The target was a RadC-like JAB domain-containing protein from unclassified Candidatus Epulonipiscium.

Target sequence: MEKKIVMALNSADKKIFFEPQFDDMPSGLKEELKAGIIKLTDQVKGIIVVSFNENGNLIIEHQDAFPDEINVDYVINEFLNSKTQLLKSLKIWYLIYKTKEGKLAREALLKPNRPVR

Starting nanobody, numbered sequentially along its chain: QVQLVESGGGSVQAGGSLRLSCAASGSISSFDSMGWYRQAPGKQRELVAAIFPYIPPLYADFVKGRFTISRDNAKNTVYLQMNSLKPEDTAVYYCKAVWTETWNDDVPITYWGQGTQVTVSS

Every structure and outcome here came from computational prediction, and none was confirmed by experiment.

The first design carried I55K in CDR2 and was predicted to bind worse than the starting nanobody, which remained the parent sequence. The binder's Ile55 had rested against Ile92 and Trp93 on a target helix. Lysine brought a charge to this nonpolar patch, where shedding water would probably be costly. The variant could not be placed reliably, so its own contacts were unknown.

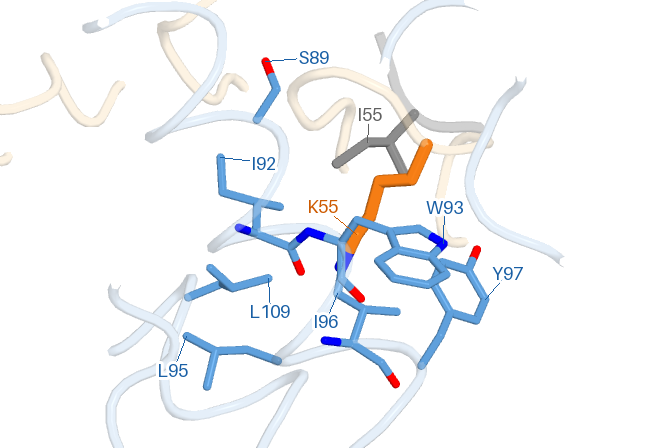
I55K laid onto the parent's pose near target Ile92 and Trp93, with the old side chain in gray, the new one in orange and target residues in blue. These views use one predicted model apiece and draw its polar contacts as dashes; the text counts only contacts that most of the models share.

Combining P56Y in CDR2 with P108N in CDR3 gave a design that greatly underperformed the parent sequence in silico. Neither proline had touched the target consistently, and no dependable arrangement of the new complex emerged, so contacts did not explain the loss. Proline restricts the backbone, and either replacement might have altered the shape of a loop.

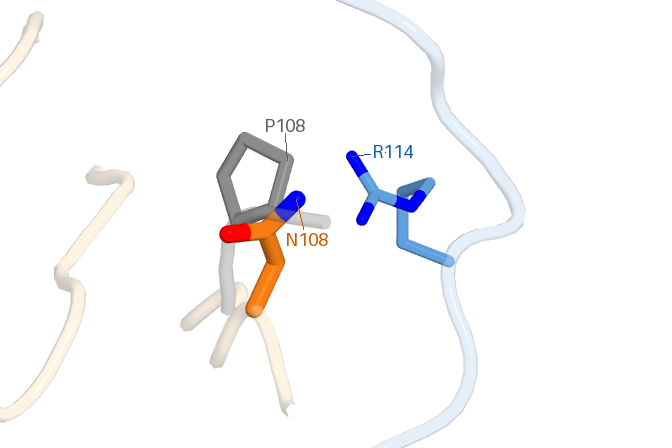
P108N laid onto the parent's pose, with target Arg114.

The change W103F in CDR3 was predicted to be harmful. The binder's Trp103 had lain against target Leu80, Thr84 and Leu87, with a hydrogen bond to Asn81 and another, through its backbone, to Lys91. Phenylalanine is also aromatic, but it is smaller and lacks the ring NH that lets tryptophan donate a hydrogen bond. Either difference could have mattered, although the variant's position was too uncertain to tell.

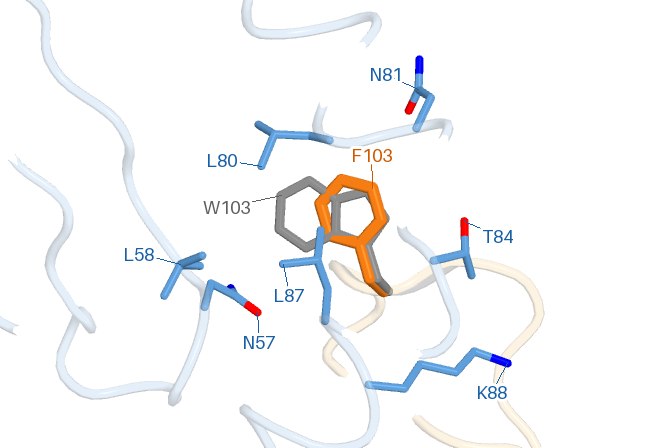
W103F among target Leu80, Asn81, Thr84 and Leu87.

Made on its own, P56Y was computed to be strongly unfavorable, and it yielded no trustworthy model of the complex. This change was therefore enough to cause a large loss without P108N, whose separate effect stayed unknown. Since the binder's Pro56 had no regular partner on the target, its role was plausibly to shape CDR2, although a bulky tyrosine might also have been hard to accommodate.

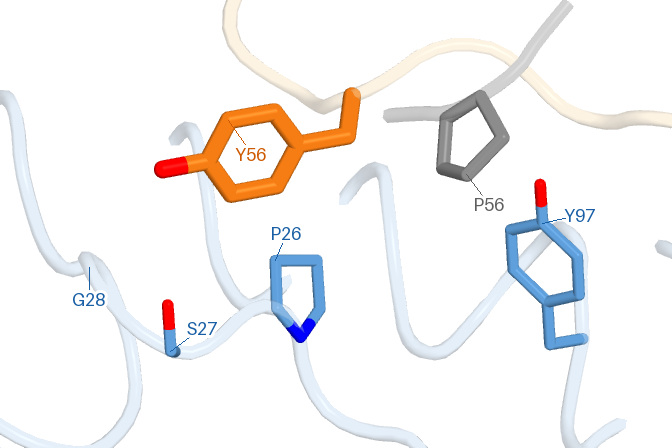
P56Y with target Pro26, Ser27, Gly28 and Tyr97.

With Y54R in CDR2, the nanobody was predicted to bind more tightly, and this design became the parent sequence. Tyr54 had leaned on target Leu29, Gln85 and Ser89. Arginine kept the Leu29 contact, hydrogen-bonded to the backbone of target Gly28 and formed a salt bridge with target Glu32. Its long stem and charged tip apparently suited a site where a nonpolar residue lay beside an acidic one. The binder's Pro53 and Ile55 also gained contacts with target Ser89, while Trp103 lost its backbone bond to target Lys91.

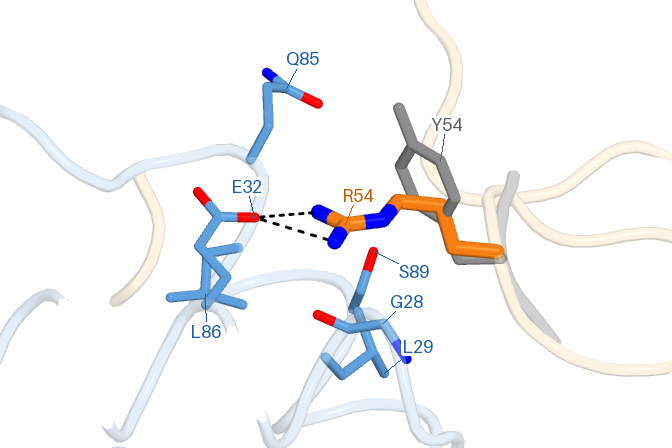
Y54R with target Gly28, Leu29, Glu32, Gln85 and Ser89.

The next design introduced I55R and was predicted to bind far worse than the new parent sequence. There, Ile55 had sat against target Ser89, Ile92 and Trp93, whereas the arginine variant found no convincing placement. Like lysine, arginine probably suited this largely hydrophobic surface poorly, even though it had been favored just one position earlier in the loop.

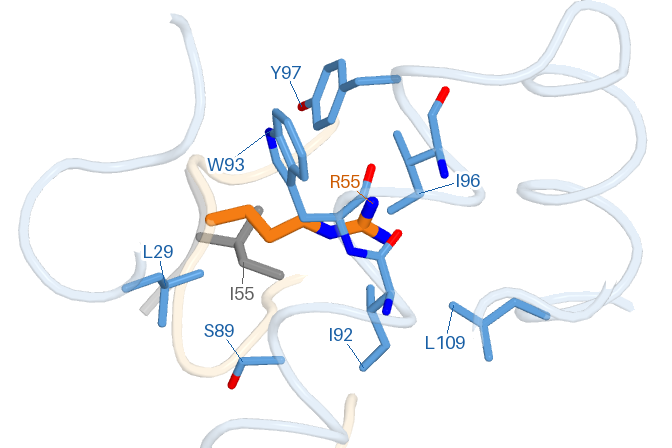
I55R superimposed on the parent's pose near target Ser89, Ile92 and Trp93.

At the same position, I55T was predicted to be very harmful. Threonine branches close to the backbone as isoleucine does, but it is shorter and carries a hydroxyl. Its contacts could not be established. Taken with the lysine and arginine results, the loss suggested that target Ile92 and Trp93 needed a nonpolar partner, and that a neutral, branched side chain was not sufficient.

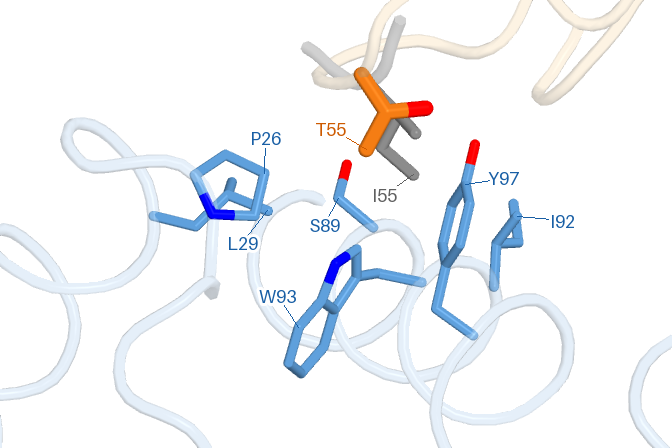
I55T laid onto the parent's pose beside target Ser89, Ile92 and Trp93.

In CDR1, the change D32E underperformed in silico. The binder's Asp32 had nestled against target Lys88 and formed a salt bridge with it. Glutamate lost that pairing and touched target Ile92 instead, while the binder's Ile55 lost contact with target Ser89. The charge was unchanged, so the extra methylene group had probably carried the carboxylate out of position.

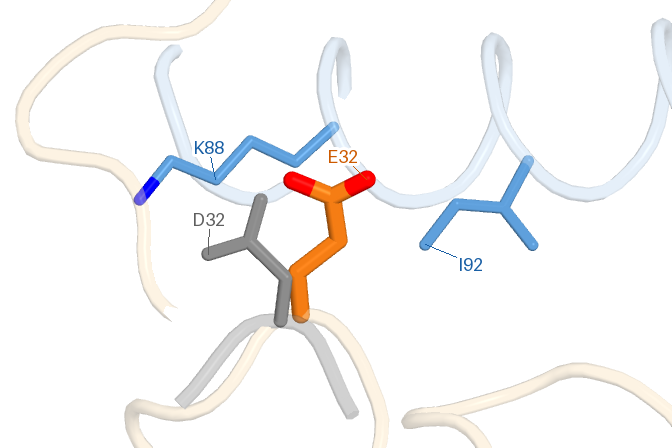
D32E with target Lys88 and Ile92.

A design joining S30G and D32G in CDR1 to D106E in CDR3 was predicted to bind much more weakly. In the parent sequence, Ser30 had hydrogen-bonded to target Gln85, and Asp32 and Asp106 had formed salt bridges with target Lys88 and Lys91, respectively. The glycines removed polar side chains and may have loosened CDR1. With the changes made together and the resulting complex uncertain, none could be blamed individually.

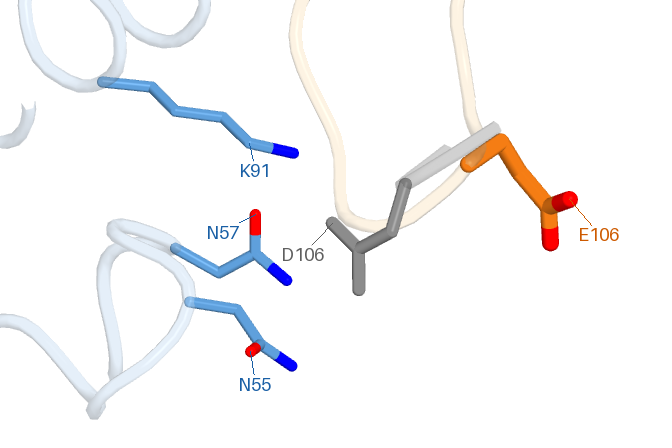
D106E superimposed on the parent's pose near target Asn55, Asn57 and Lys91.

The change R54Q was computed to be unfavorable, so the binder retained Arg54. Glutamine still touched target Leu29, but it made neither the salt bridge with Glu32 nor the hydrogen bond to the Gly28 backbone. Tyrosine, glutamine and arginine had all reached Leu29, which suggested that arginine's advantage lay in its positively charged tip.

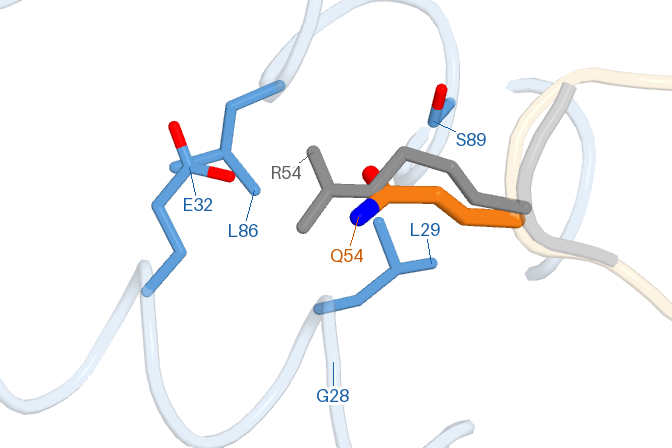
R54Q with target Gly28, Leu29 and Glu32.

A design carrying L58E in CDR2 outperformed the parent sequence in silico and took its place. The binder's Leu58 had contacted target Arg106. Glutamate instead lay against target Ile96 and Leu110 and hydrogen-bonded to Tyr97, so it may have helped by adding a polar bond while its stem still provided packing. Elsewhere, framework Tyr37 and Arg45 gained contact with target Pro112, and the binder's Lys96 bonded to the backbone of target Ala108. Framework Leu47 lost its contact with target Leu110.

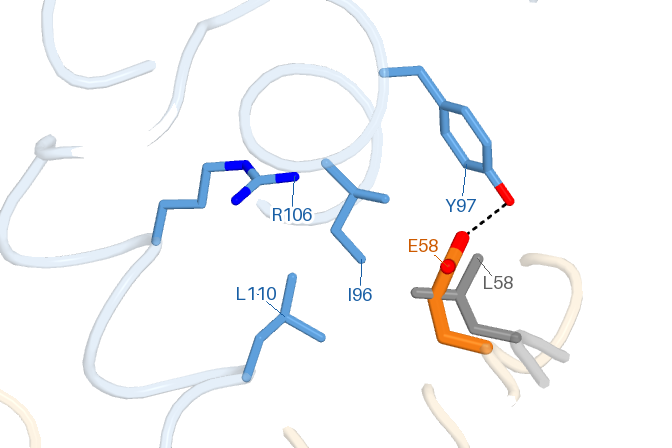
L58E among target Ile96, Tyr97, Arg106 and Leu110.

Together, S30N in CDR1 and T100Y in CDR3 were predicted to be helpful, and both were carried forward. Residue 30 only grazed target Gln85 before and after. Tyr100 kept threonine's backbone hydrogen bond to target Lys88 and added packing against Lys88, Lys91 and Ile92. An aromatic ring can cover the hydrocarbon stems of lysines, which offered a plausible explanation, although neither change was tested alone. Among other shifts, the backbone of the binder's Asn104 gained a bond to target Asn57, and that of Pro53 lost its bond to target Ser89.

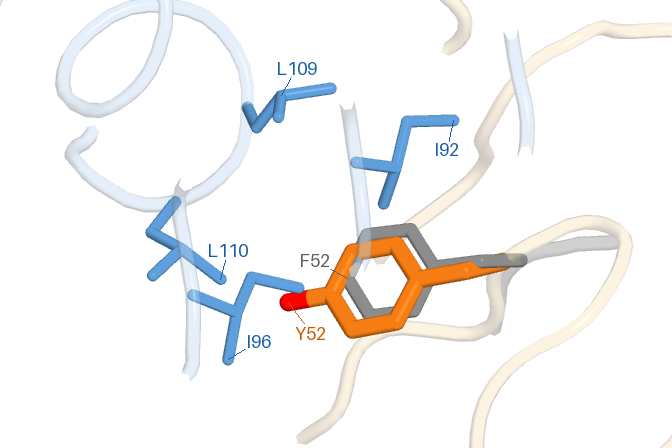
F52Y laid onto the parent's pose, with target Ile92, Ile96, Leu109 and Leu110.



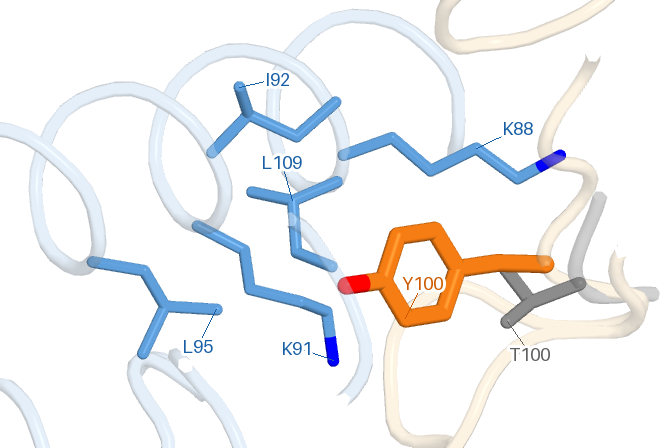
T100Y with target Lys88, Lys91 and Ile92.

Just before that pair was introduced, F52Y in CDR2 had been tried on the parent sequence established by L58E, and it was predicted to bind far worse. The binder's Phe52 had been surrounded by target Ile92, Ile96 and Leu109. Tyrosine adds only a hydroxyl, but this hydrophobic cluster probably offered it neither room nor a polar partner. The variant had no reliable placement, and Phe52 was retained.

The CDR3 changes Y100F, W103I and D106E, made on the parent sequence containing Asn30 and Tyr100, were together predicted to be harmless but brought no gain and were not kept. Phe100 preserved the backbone bond to target Lys88 and lay against Lys91, Leu95 and Ala105. Ile103 touched target Leu87 and Lys88 but lacked the bond to Asn81, and Glu106 stayed against target Asn55 without aspartate's hydrogen bonds. Tryptophan was thus replaceable in this setting, though gains and losses may have cancelled.

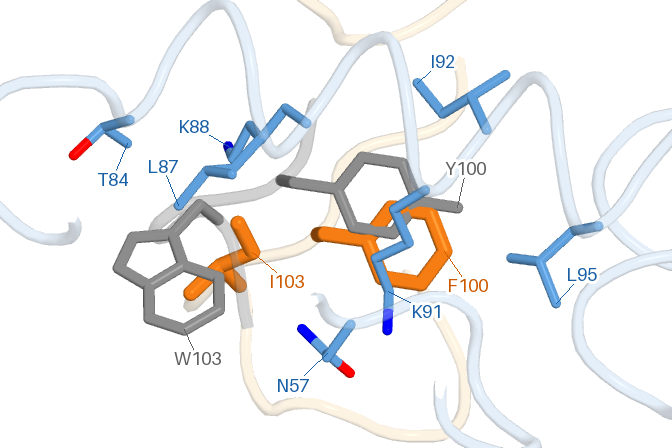
W103I and Y100F with target Leu87, Lys88, Lys91 and Leu95.

With P53N in CDR2 and W99K and D105S in CDR3, the next design was predicted to bind better and became the parent sequence. Pro53 had only brushed target Ser89, whereas Asn53 hydrogen-bonded to it through the backbone. Trp99 had made marginal contact with target Lys88, and Lys99 had no consistent partner. Ser105 kept aspartate's backbone bond to target Lys91. The regained Ser89 bond may have contributed, but the benefit could not be assigned to any one change.

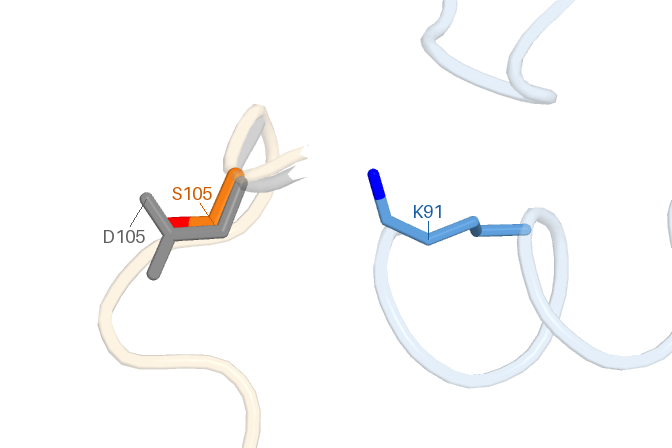
D105S beside target Lys91.

The change P56L was computed to be highly unfavorable. The binder's Pro56 had merely skimmed target Tyr97, too slight a contact to explain the loss, and the leucine variant could not be positioned with confidence. Both an aromatic and an aliphatic replacement had now fared badly, consistent with CDR2 needing the compact, constrained proline.

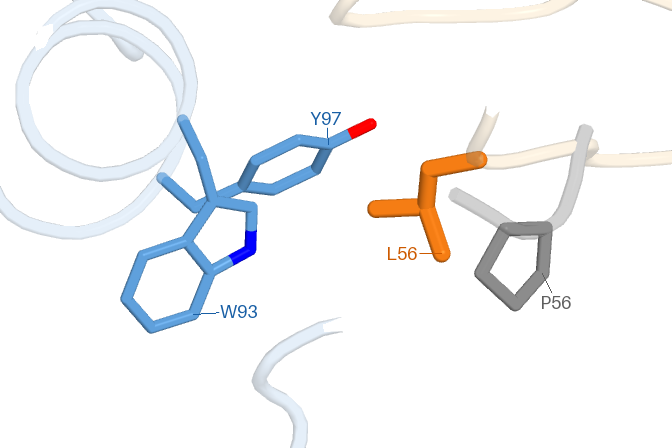
P56L with target Trp93 and Tyr97.

Pairing V98L with Y100D in CDR3 produced a design predicted to bind far more weakly. Leu98 made fuller contact with target Leu109 than valine had. Asp100 formed a salt bridge with target Lys91 but gave up the ring's packing against Lys91 and Ile92. In addition, the binder's Lys96 lost its bond to the target's Leu109 backbone, and framework Arg45 came near the like-charged target Arg114. The new contacts apparently did not offset these costs, though the two changes were not separated.

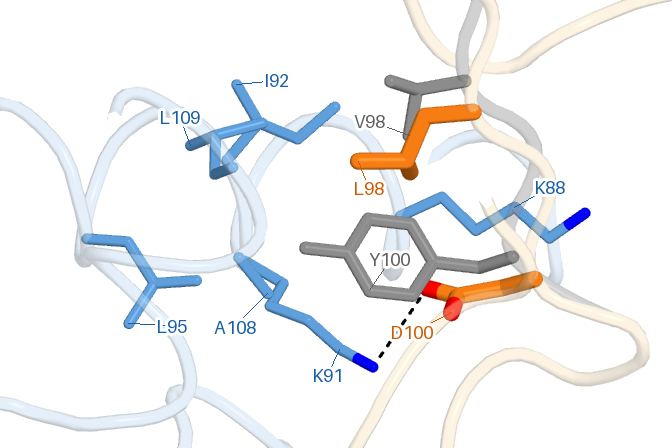
Y100D and V98L with target Lys88, Lys91, Ile92 and Leu109.

The single change Y100H underperformed the parent sequence in silico. Histidine preserved the backbone bond to target Lys88 and the contact with Lys91, but it no longer reached target Ile92, which the binder's Asp32 now touched. The smaller, more polar ring probably covered this surface less well than tyrosine had.

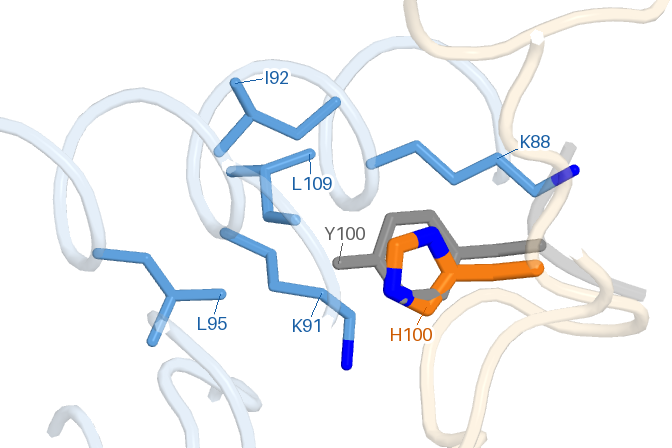
Y100H with target Lys88, Lys91 and Ile92.

The best design overall carried S30N, P53N, Y54R, L58E, W99K, T100Y and D105S. It was predicted to bind far better than the starting nanobody, and its interface was modelled with confidence.

Final sequence: QVQLVESGGGSVQAGGSLRLSCAASGSISNFDSMGWYRQAPGKQRELVAAIFNRIPPEYADFVKGRFTISRDNAKNTVYLQMNSLKPEDTAVYYCKAVKYETWNSDVPITYWGQGTQVTVSS

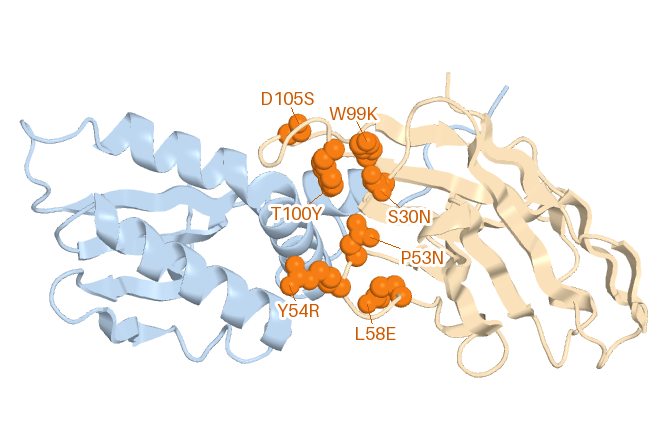
The whole final complex, with the target in pale blue, the binder in pale orange and the side chains that differ from the start as orange spheres.

In all, the predictions favored a binder that met the target's helical patch of Ile92, Trp93 and Ile96 with nonpolar side chains, namely Phe52 and Ile55, while Pro56 probably held their loop in shape. Around this center they favored charged groups of suitable reach: Arg54 for target Glu32, Asp32 for target Lys88 and Glu58 for target Tyr97. In CDR3, a large aromatic ring at position 100 suited target Lys91 and Ile92, and a hydrophobic residue at 103 covered the area around target Leu87. Tryptophan was preferred there to phenylalanine, although isoleucine was tolerated alongside other changes. Hydrogen bonds from the CDR3 backbone, Lys96 and Asp106, together with framework contacts around target Pro112, completed the modelled interface.

The predictions disfavored charged or polar residues at binder position 55, a hydroxyl on the ring at 52, replacement of Pro56, a longer acid at 32, loss of the positive charge at 54 and a smaller, more polar side chain at 100. Even seemingly conservative changes such as F52Y and D32E were computed to be unfavorable against this target.